The target was a phosphopantetheine binding protein from Salinispora, or possibly one domain of it: MTPETVLELRELPRHERREALEVIVAEQFRTKLLMEEGEEFPAEISFFDLGCTSLIIADVKEQLEMLLGCPISATVMFNQPTLEQFVNYLADDILRLSAT

The starting design was a 94-residue minibinder: NSSSAALSPEGRRLVRALRRLLERTPDSSPAIAEYKREAREAVEVFGEGRLTLEEAVGMLRMPYEEVARRHPDKAEALRRLYERLRDVIDEVAQ

A model of the two together, with the target as the first chain:
């Protein structure tokens, strides 16, 4: 079953998909970190330096699994610990949003 | 929810051992107390089957590194606590 979120991403031009995914992922973290709406998420700072706890990591992982319809390992977040890195992994390796 | 190592008899013994270690460790400084709170959370999330064992180890390591960076005068005590938690995991799990 392809979630509506993934279908909507695939309807975008290929060069817009990664940024759209980044917005979705950042929002899950922003909500849990109680950041203000419109506050820029620092894409190059480690989730753990931003204050993500084990509960927040588990919550975000579970929400993204629901939204994207695929399993996500928290271990990936340790290896790709910034928003930029994690989004690249999801776009390239999990969802394969780039044709090349 | 996934079936996980935490929900096996061995996993349940591991969770109890980790809880006990954290309970018996004094809150000797604010840094130790802070790390113990984060470590307890990781143990409980693991015990609920929401993390694999490998993920739980990461959730014990990353807060130790962050708290130790902010409190370098307590880094040795924090390291010893983290290493004791790791020893319990290595002894019981697998």
């Amino acid at each position: 079953m392809t979630p509506e979120t993934v279908l909507e991403l695939r309807e975008l031009p290929r060069h817009e998909r990664r940024e759209a995914l980044e917005v979705i992922v950042a929002e899950q973290f922003r909500t849990k970190l109680l950041m203000e709406e419109g506050e820029e998420f620092p894409a190059e700072i480690s989730f753990f330096d931003l204050g993500c706890t084990s509960l927040i990591i588990a919550d975000v992982k579970e929400q993204l699994e629901m939204l994207l319809g695929c399993p996500i390992s928290a271990t990936v977040m340790f290896n790709q610990p910034t928003l930029e890195q994690f989004v690249n992994y999801l776009a390239d390796d999990i969802l394969r949003l780039s044709a090349t | 929810n996934s079936s996980s190592a935490a929900l096996s008899p061995e996993g349940r013994r591991l969770v109890r051992a980790l809880r006990r270690l954290l309970e018996r460790t004094p809150d000797s400084s604010p840094a130790i107390a802070e790390y113990k709170r984060e470590a307890r959370e990781a143990v409980e999330v693991f015990g609920e089957g929401r993390l694999t064992l490998e993920e739980a180890v990461g959730m014990l390591r990353m807060p130790y590194e962050e708290v130790a960076r902010r409190h370098p005068d307590k880094a040795e005590a924090l390291r010893r606590l983290y290493e004791r938690l790791r020893d319990v995991i290595d002894e019981v799990a697998q």

The site was mostly helical, with a hydrophobic patch (target F48, I57 and F78) alongside polar T53 and S54. From binder helix 2, E41 hydrogen-bonded to the target's T53–L55 stretch and V45 rested on target L55. From helix 3, M59 and M62 covered the patch, and E55 bonded to the backbone of target A74. Binder R50, in a loop, formed salt bridges with target D59 and E62, and binder R69 with target D49, which also lay close to the like charge of binder E66. All structures and binding outcomes here were computed, not measured.

## Mutant 1

Carrying E10->R/E23->D/M59->L/A93->M, the modelled complex appeared about as stable as that of the starting design, which remained the parent sequence. Only position 59 was at the interface, where leucine made the same contacts as methionine with target S54, I57 and F78. Binder E41 lost its hydrogen bond to the target S54 backbone, at no evident net cost.

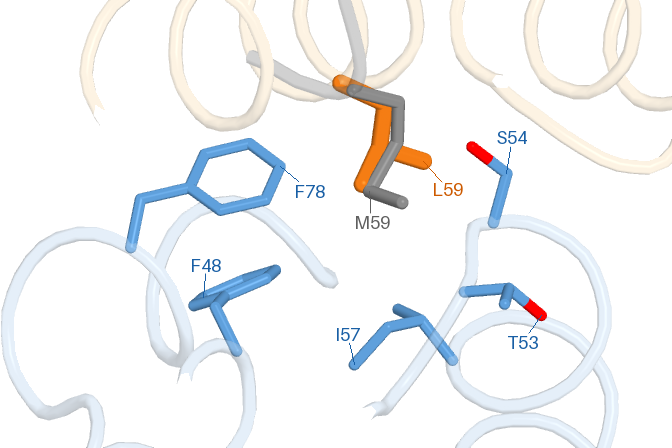
M59->L, with the old side chain gray, the new one orange, and target residues including S54, I57 and F78 blue. Each close-up shows one of several predicted models, with close polar atoms joined by dashes; only those that persist from model to model count as bonds in the text.

## Mutant 2

The E38->Q mutant's predicted affinity rose above that of the parent sequence, and the mutation was kept. This helix 2 residue only grazed target S54 before and after, so the contacts did not explain the gain. Removing a negative charge may have suited a site with several acidic residues.

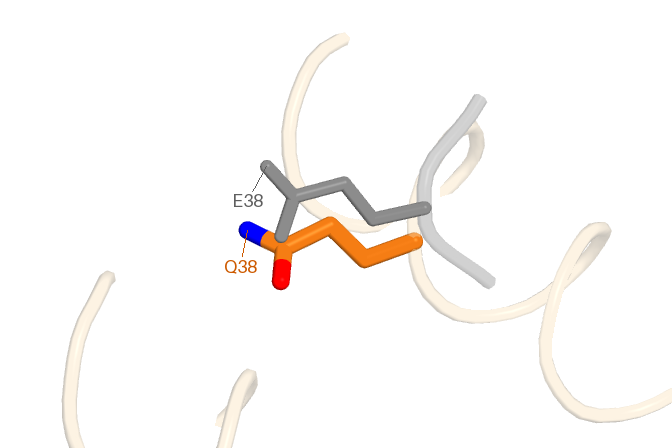
E38->Q, with no target residue close enough to be drawn.

## Mutant 3

In terms of predicted binding, A93->M was neither a gain nor a loss, and it was not kept. Neither side chain made lasting contact with the target from this position in helix 4.

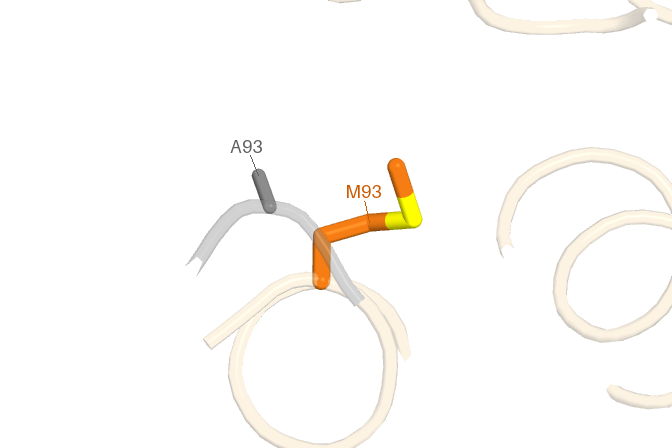
A93->M, with no target residue near enough to show.

## Mutant 4

With M62->A, the modelled complex appeared far less stable than with the parent sequence, which was retained. The methionine had lain against target F48 and F78, and without it the binder could not be placed reliably. At this stage, the interface presumably depended on a long nonpolar side chain spanning those rings.

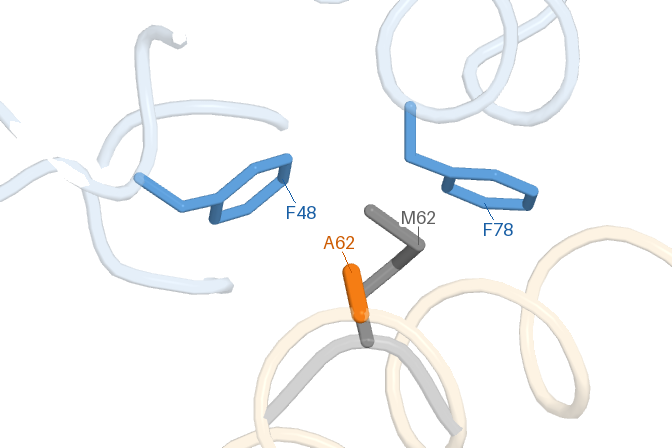
M62->A beside target F48 and F78.

## Mutant 5

The computed affinity of A42->H/E55->Y/R61->V/E66->K sank far below that of the parent sequence, and the set was dropped. No trustworthy pose emerged, so no one mutation could be blamed. Histidine may have crowded target S54, to which the binder's A42 backbone had bonded, or tyrosine may have failed to replace the glutamate's bond to target A74.

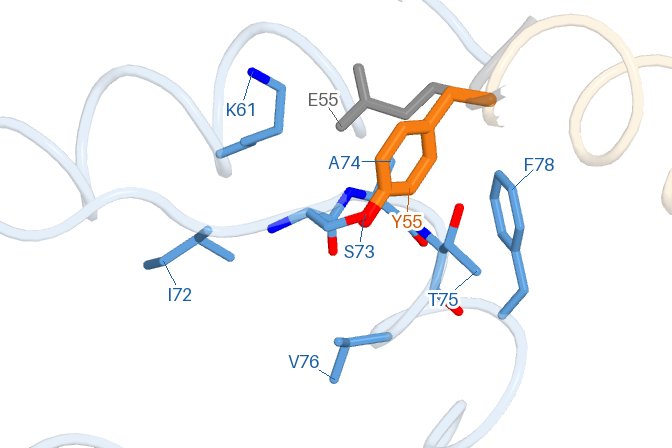
E55->Y near target S73, A74 and T75, with the mutant laid onto the earlier design's pose.

## Mutant 6

For predicted binding, P63->H was a large improvement, and this mutant became the parent sequence. The proline in helix 3 had made no persistent target contact, whereas histidine packed against target T53. Binder R50 and L51 also settled against target A58, and the R50 backbone bonded to target K61. Besides adding a contact, the mutation may have relaxed the helix, since proline lacks the amide hydrogen used in helical bonding.

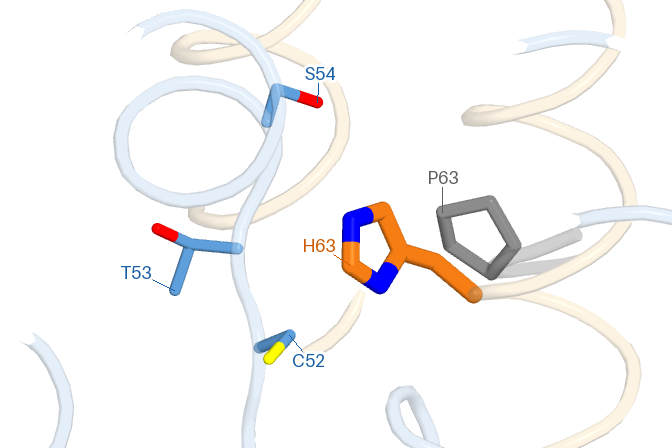
P63->H beside target C52, T53 and S54.

## Mutant 7

Carrying N1->S/E41->D/M59->L/E66->S, the complex was predicted to be more stable, and all four mutations entered the parent sequence. Serine 66 replaced a like-charge pairing with a hydrogen bond to target D49, and also touched target F48 and bonded to its backbone. That was an attractive explanation, though it was never tested alone.

The shorter D41 kept the bonds to the target S54 and L55 backbone but gave up the T53 bond and L55 packing. Binder L59 stayed on the hydrophobic patch while leaving target S54, and residue 1 remained outside the interface. Elsewhere, binder E55 reached target S73 and binder H63 reached target F48, while the recent contacts with target A58 and K61 disappeared.

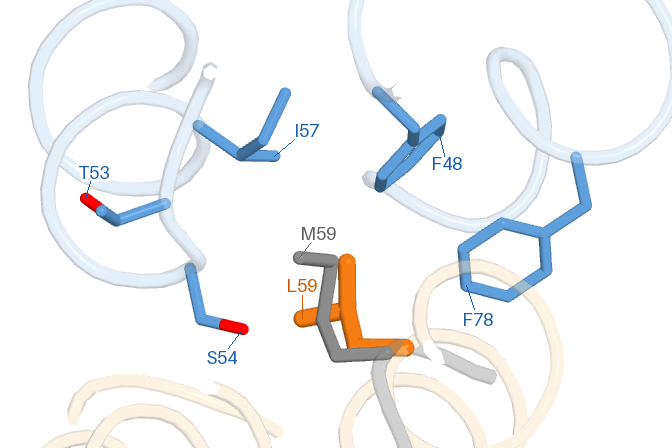
M59->L among target F48, S54, I57 and F78.

## Mutant 8

The expected affinity of D41->N/A42->L/H63->F/S66->A stayed about level with the parent sequence, which was left unchanged. Asparagine preserved the bonds to the target S54 and L55 backbone, suggesting that they did not require a charge. Binder F63 and A66 still packed against target F48 but lost their predecessors' hydrogen bonds. New contacts may have compensated: binder L42 met target S54, and binder Q38 and R70 bonded to the backbones of target C52 and F48, respectively.

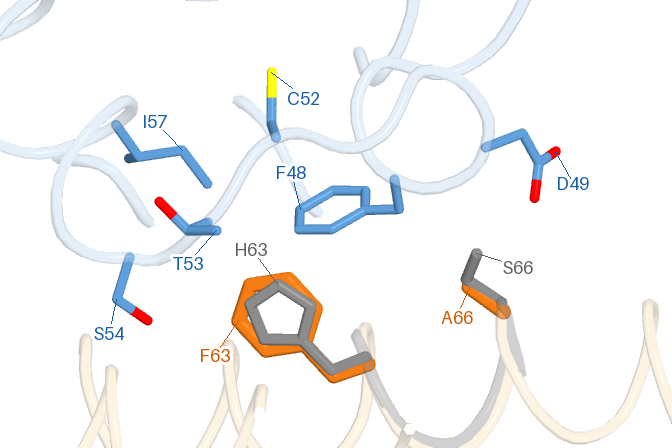
H63->F/S66->A near target F48, D49, T53 and S54.

## Mutant 9

In terms of modelled binding, A42->L alone made no real difference and was not adopted. Leucine packed against target S54, which alanine had only brushed. Helix 2 apparently had room for it, but extra hydrocarbon against a small polar residue probably offered little.

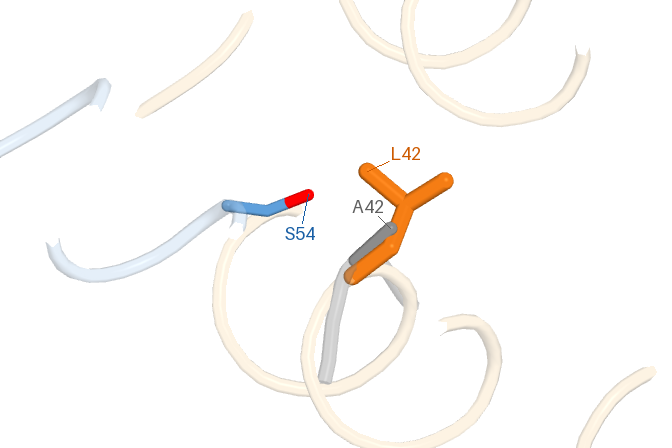
A42->L beside target S54.

## Mutant 10

With L59->Y/R61->Y/M62->A/H63->Y, the computed complex appeared far less stable, and the parent sequence stood. Binder Y59 reached further than leucine, adding target T53, S54 and a bond to the C52 backbone. However, binder Y63 lost the histidine's hold on target T53 and S54, and positions 61 and 62 both let go of target F78. The bulky rings may have spoiled the fit of helix 3, though the individual effects could not be separated.

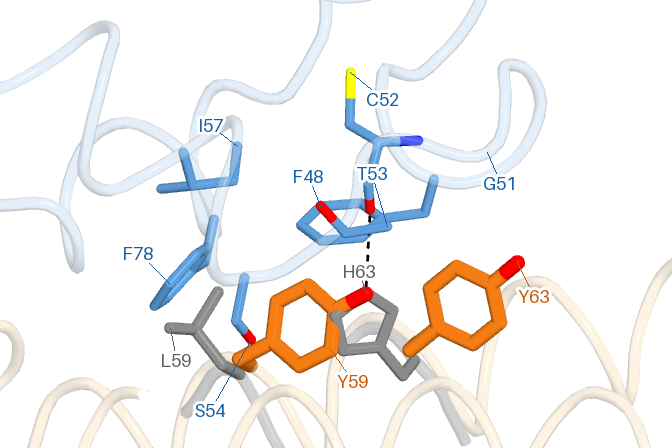
L59->Y/H63->Y among target F48, C52, T53, S54 and F78.

## Mutant 11

The G58->Y mutant's predicted affinity fell far below that of the parent sequence, and it was discarded. Glycine had scarcely reached target F78, while tyrosine lay against both T75 and F78. In exchange, binder E54, E55 and L59 lost their respective contacts with target T75, S73 and I57. The likely reading was that glycine let helix 3 approach closely and the ring wedged it out of position.

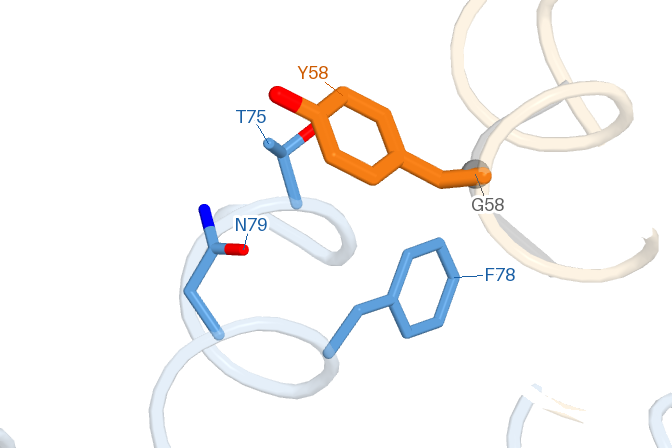
G58->Y beside target T75, F78 and N79.

## Mutant 12

For predicted binding, M62->A was this time neither a gain nor a loss, and methionine was retained. Alanine still touched target F48 but no longer F78, and binder E54 left target T75. The same mutation had been very damaging in mutant 4, so the mutations adopted since then had probably made the interface less reliant on this side chain.

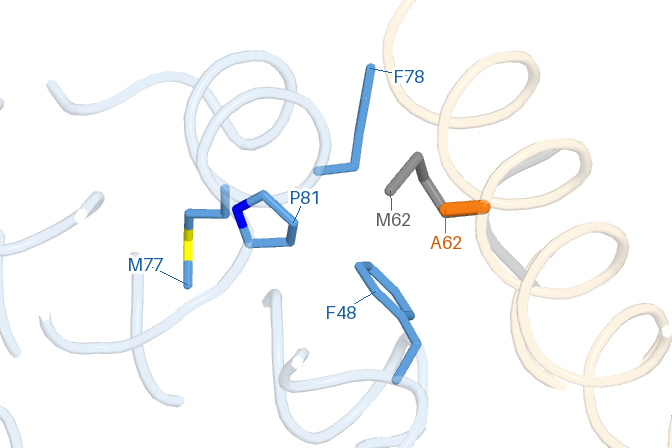
M62->A near target F48, M77, F78 and P81.

## Mutant 13

Carrying S66->F, the modelled complex appeared much less stable than with the parent sequence, so serine stayed. Phenylalanine packed against target F48 and D49 but could not replace the hydroxyl's hydrogen bonds, and covering a carboxylate with a nonpolar ring was probably costly. Binder D41 also lost its bonds to the target S54 and L55 backbone, suggesting that the disturbance reached helix 2.

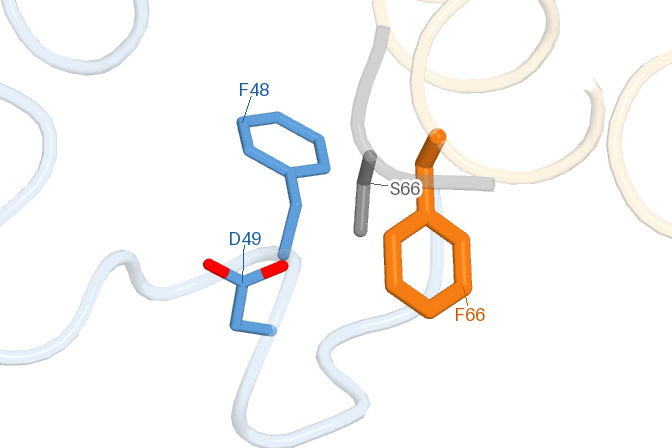
S66->F beside target F48 and D49.

## Mutant 14

The L59->T mutant's computed affinity sank below that of the parent sequence, and leucine was kept. Threonine hydrogen-bonded to target S54 and still touched F78, but fell short of F48 and I57. The new polar contact apparently did not repay the lost hydrophobic burial.

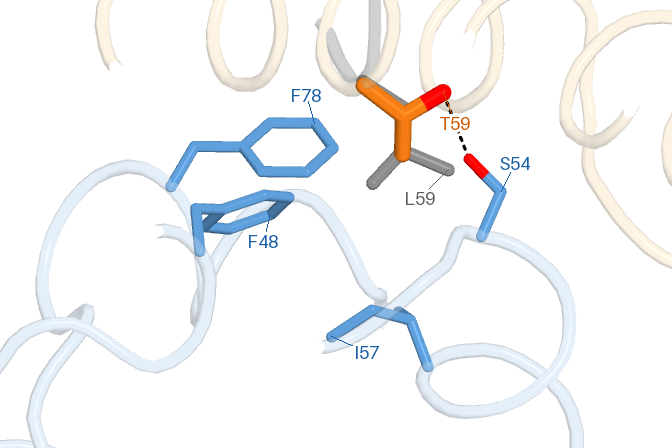
L59->T among target F48, S54, I57 and F78.

## Mutant 15

In terms of expected binding, V45->L was about even with the parent sequence and was not carried forward. Leucine extended the valine's contact with target L55 to S54 and A58. Binder D41 lost its bonds to the target backbone, while binder Q38 gained contacts with target T53 and S54, so helix 2 seemed to have traded one grip for another.

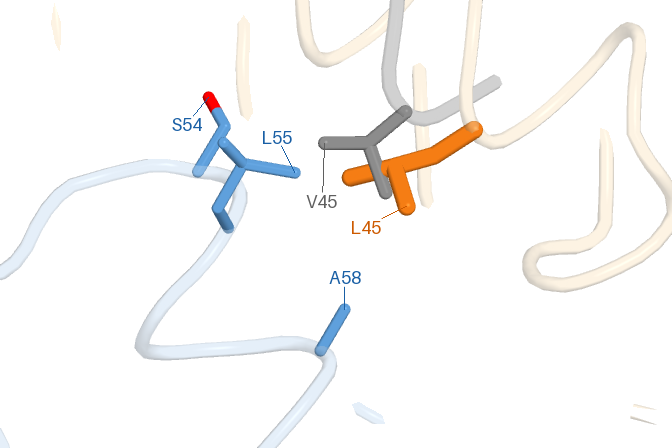
V45->L beside target S54, L55 and A58.

## Mutant 16

With R61->I, the complex was predicted to be less stable, and the parent sequence kept its arginine. That residue had only skimmed target F78, and isoleucine made no stable contact, so direct interactions explained little. Binder D41 again lost its bonds to the target backbone as Q38 gained contacts. A β-branched residue may have suited helix 3 poorly, or the positive charge may have mattered near an acidic site.

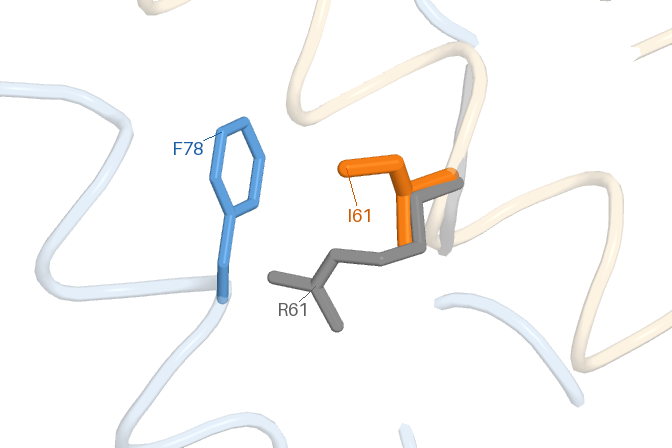
R61->I near target F78.

## Mutant 17

The predicted affinity of D41->W/R50->V/L59->V/H63->W dropped far below that of the parent sequence, and the set was rejected. The binding pose was too uncertain to interpret. Chemically, binder V50 could not maintain the salt bridges to target D59 and E62, V59 offered less to the hydrophobic patch, and bulky tryptophans replaced hydrogen-bonding partners of target S54. Any of these could have contributed.

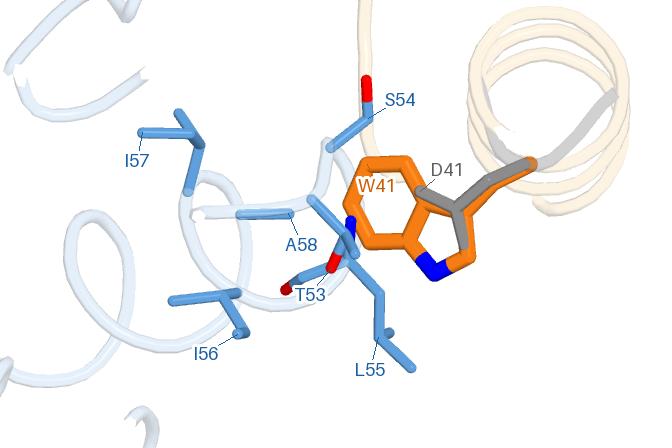
D41->W near target T53, S54 and L55, with the mutant laid onto the earlier design's pose.

## Mutant 18

For modelled binding, V45->M/E54->L/L59->A/S66->W was a large step backward, and the parent sequence stood. Again there was no dependable pose. Shrinking binder residue 59 and placing a ring at 66 echoed mutants 14 and 13, although the mutations facing target L55 and T75 could not be cleared.

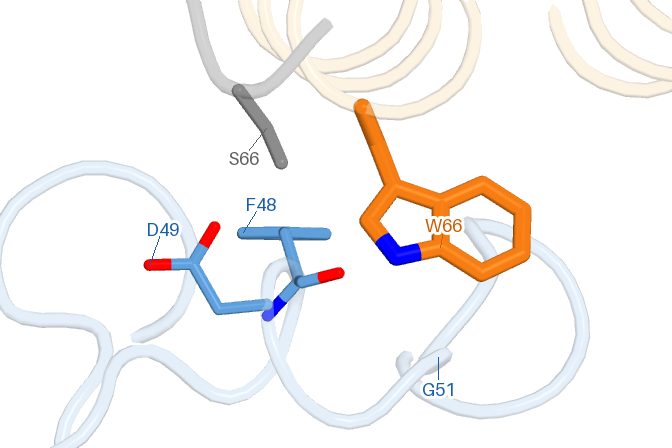
S66->W near target F48, D49 and G51.

## Mutant 19

Carrying D41->N/A42->T/E55->T/M62->L, the computed complex appeared far less stable than with the parent sequence, and the set was not kept. Binder N41 and L62 preserved their predecessors' contacts, and T42 added a hydrogen bond to target S54. Binder T55 packed against target A74 and F78 but lost the glutamate's bonds to S73 and the A74 backbone. That loss was the most plausible cause, though position 55 was never mutated alone.

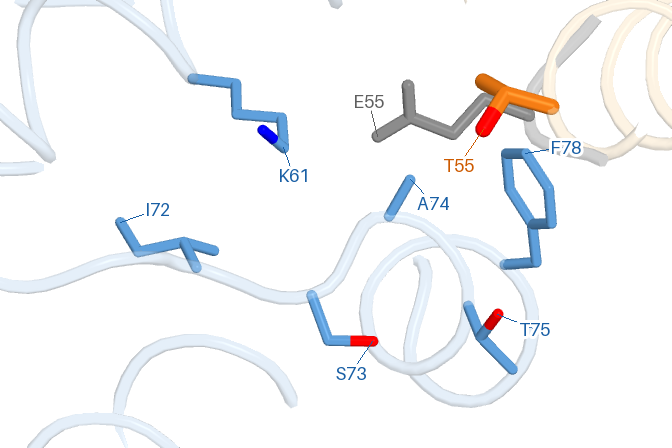
E55->T beside target S73, A74 and F78.

## The final design and what the predictions favored

The best design was mutant 7, carrying N1->S/E38->Q/E41->D/M59->L/P63->H/E66->S relative to the start: SSSSAALSPEGRRLVRALRRLLERTPDSSPAIAEYKRQARDAVEVFGEGRLTLEEAVGLLRMHYESVARRHPDKAEALRRLYERLRDVIDEVAQ

It was predicted to bind far better than the starting design, and its interface was modelled with confidence.

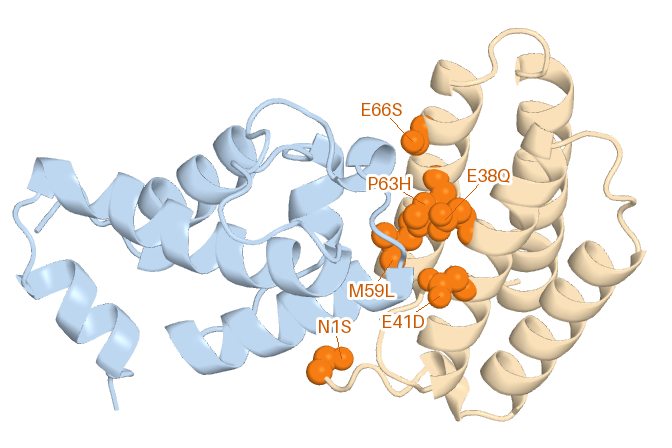
The final complex, with the target pale blue, the binder pale orange, and side chains that differ from the start as orange spheres.

The predictions favored a closely fitting helix 3 over target F48, I57 and F78, with leucine or methionine at binder position 59 and glycine at 58. Methionine at 62 added cover, though it became dispensable in the improved interface. Histidine in place of proline at 63, ultimately touching target F48, T53 and S54, gave the largest gain from a single mutation, and glutamine was preferred to glutamate at 38.

Around that core, the favored design was polar. It had a hydrogen-bond acceptor at binder position 41 for the target S54 and L55 backbone, glutamate at 55 for target S73 and A74, and a small neutral residue at 66 beside target F48 and D49. Binder R50 and R69 paired with the target's acids, although neither was tested alone, and valine or leucine at 45 covered target L55.

The predictions disfavored aromatic bulk at binder positions 58 and 66, a short polar residue at 59, and isoleucine at 61. Extra packing from larger side chains was at best neutral when it came at the expense of existing hydrogen bonds.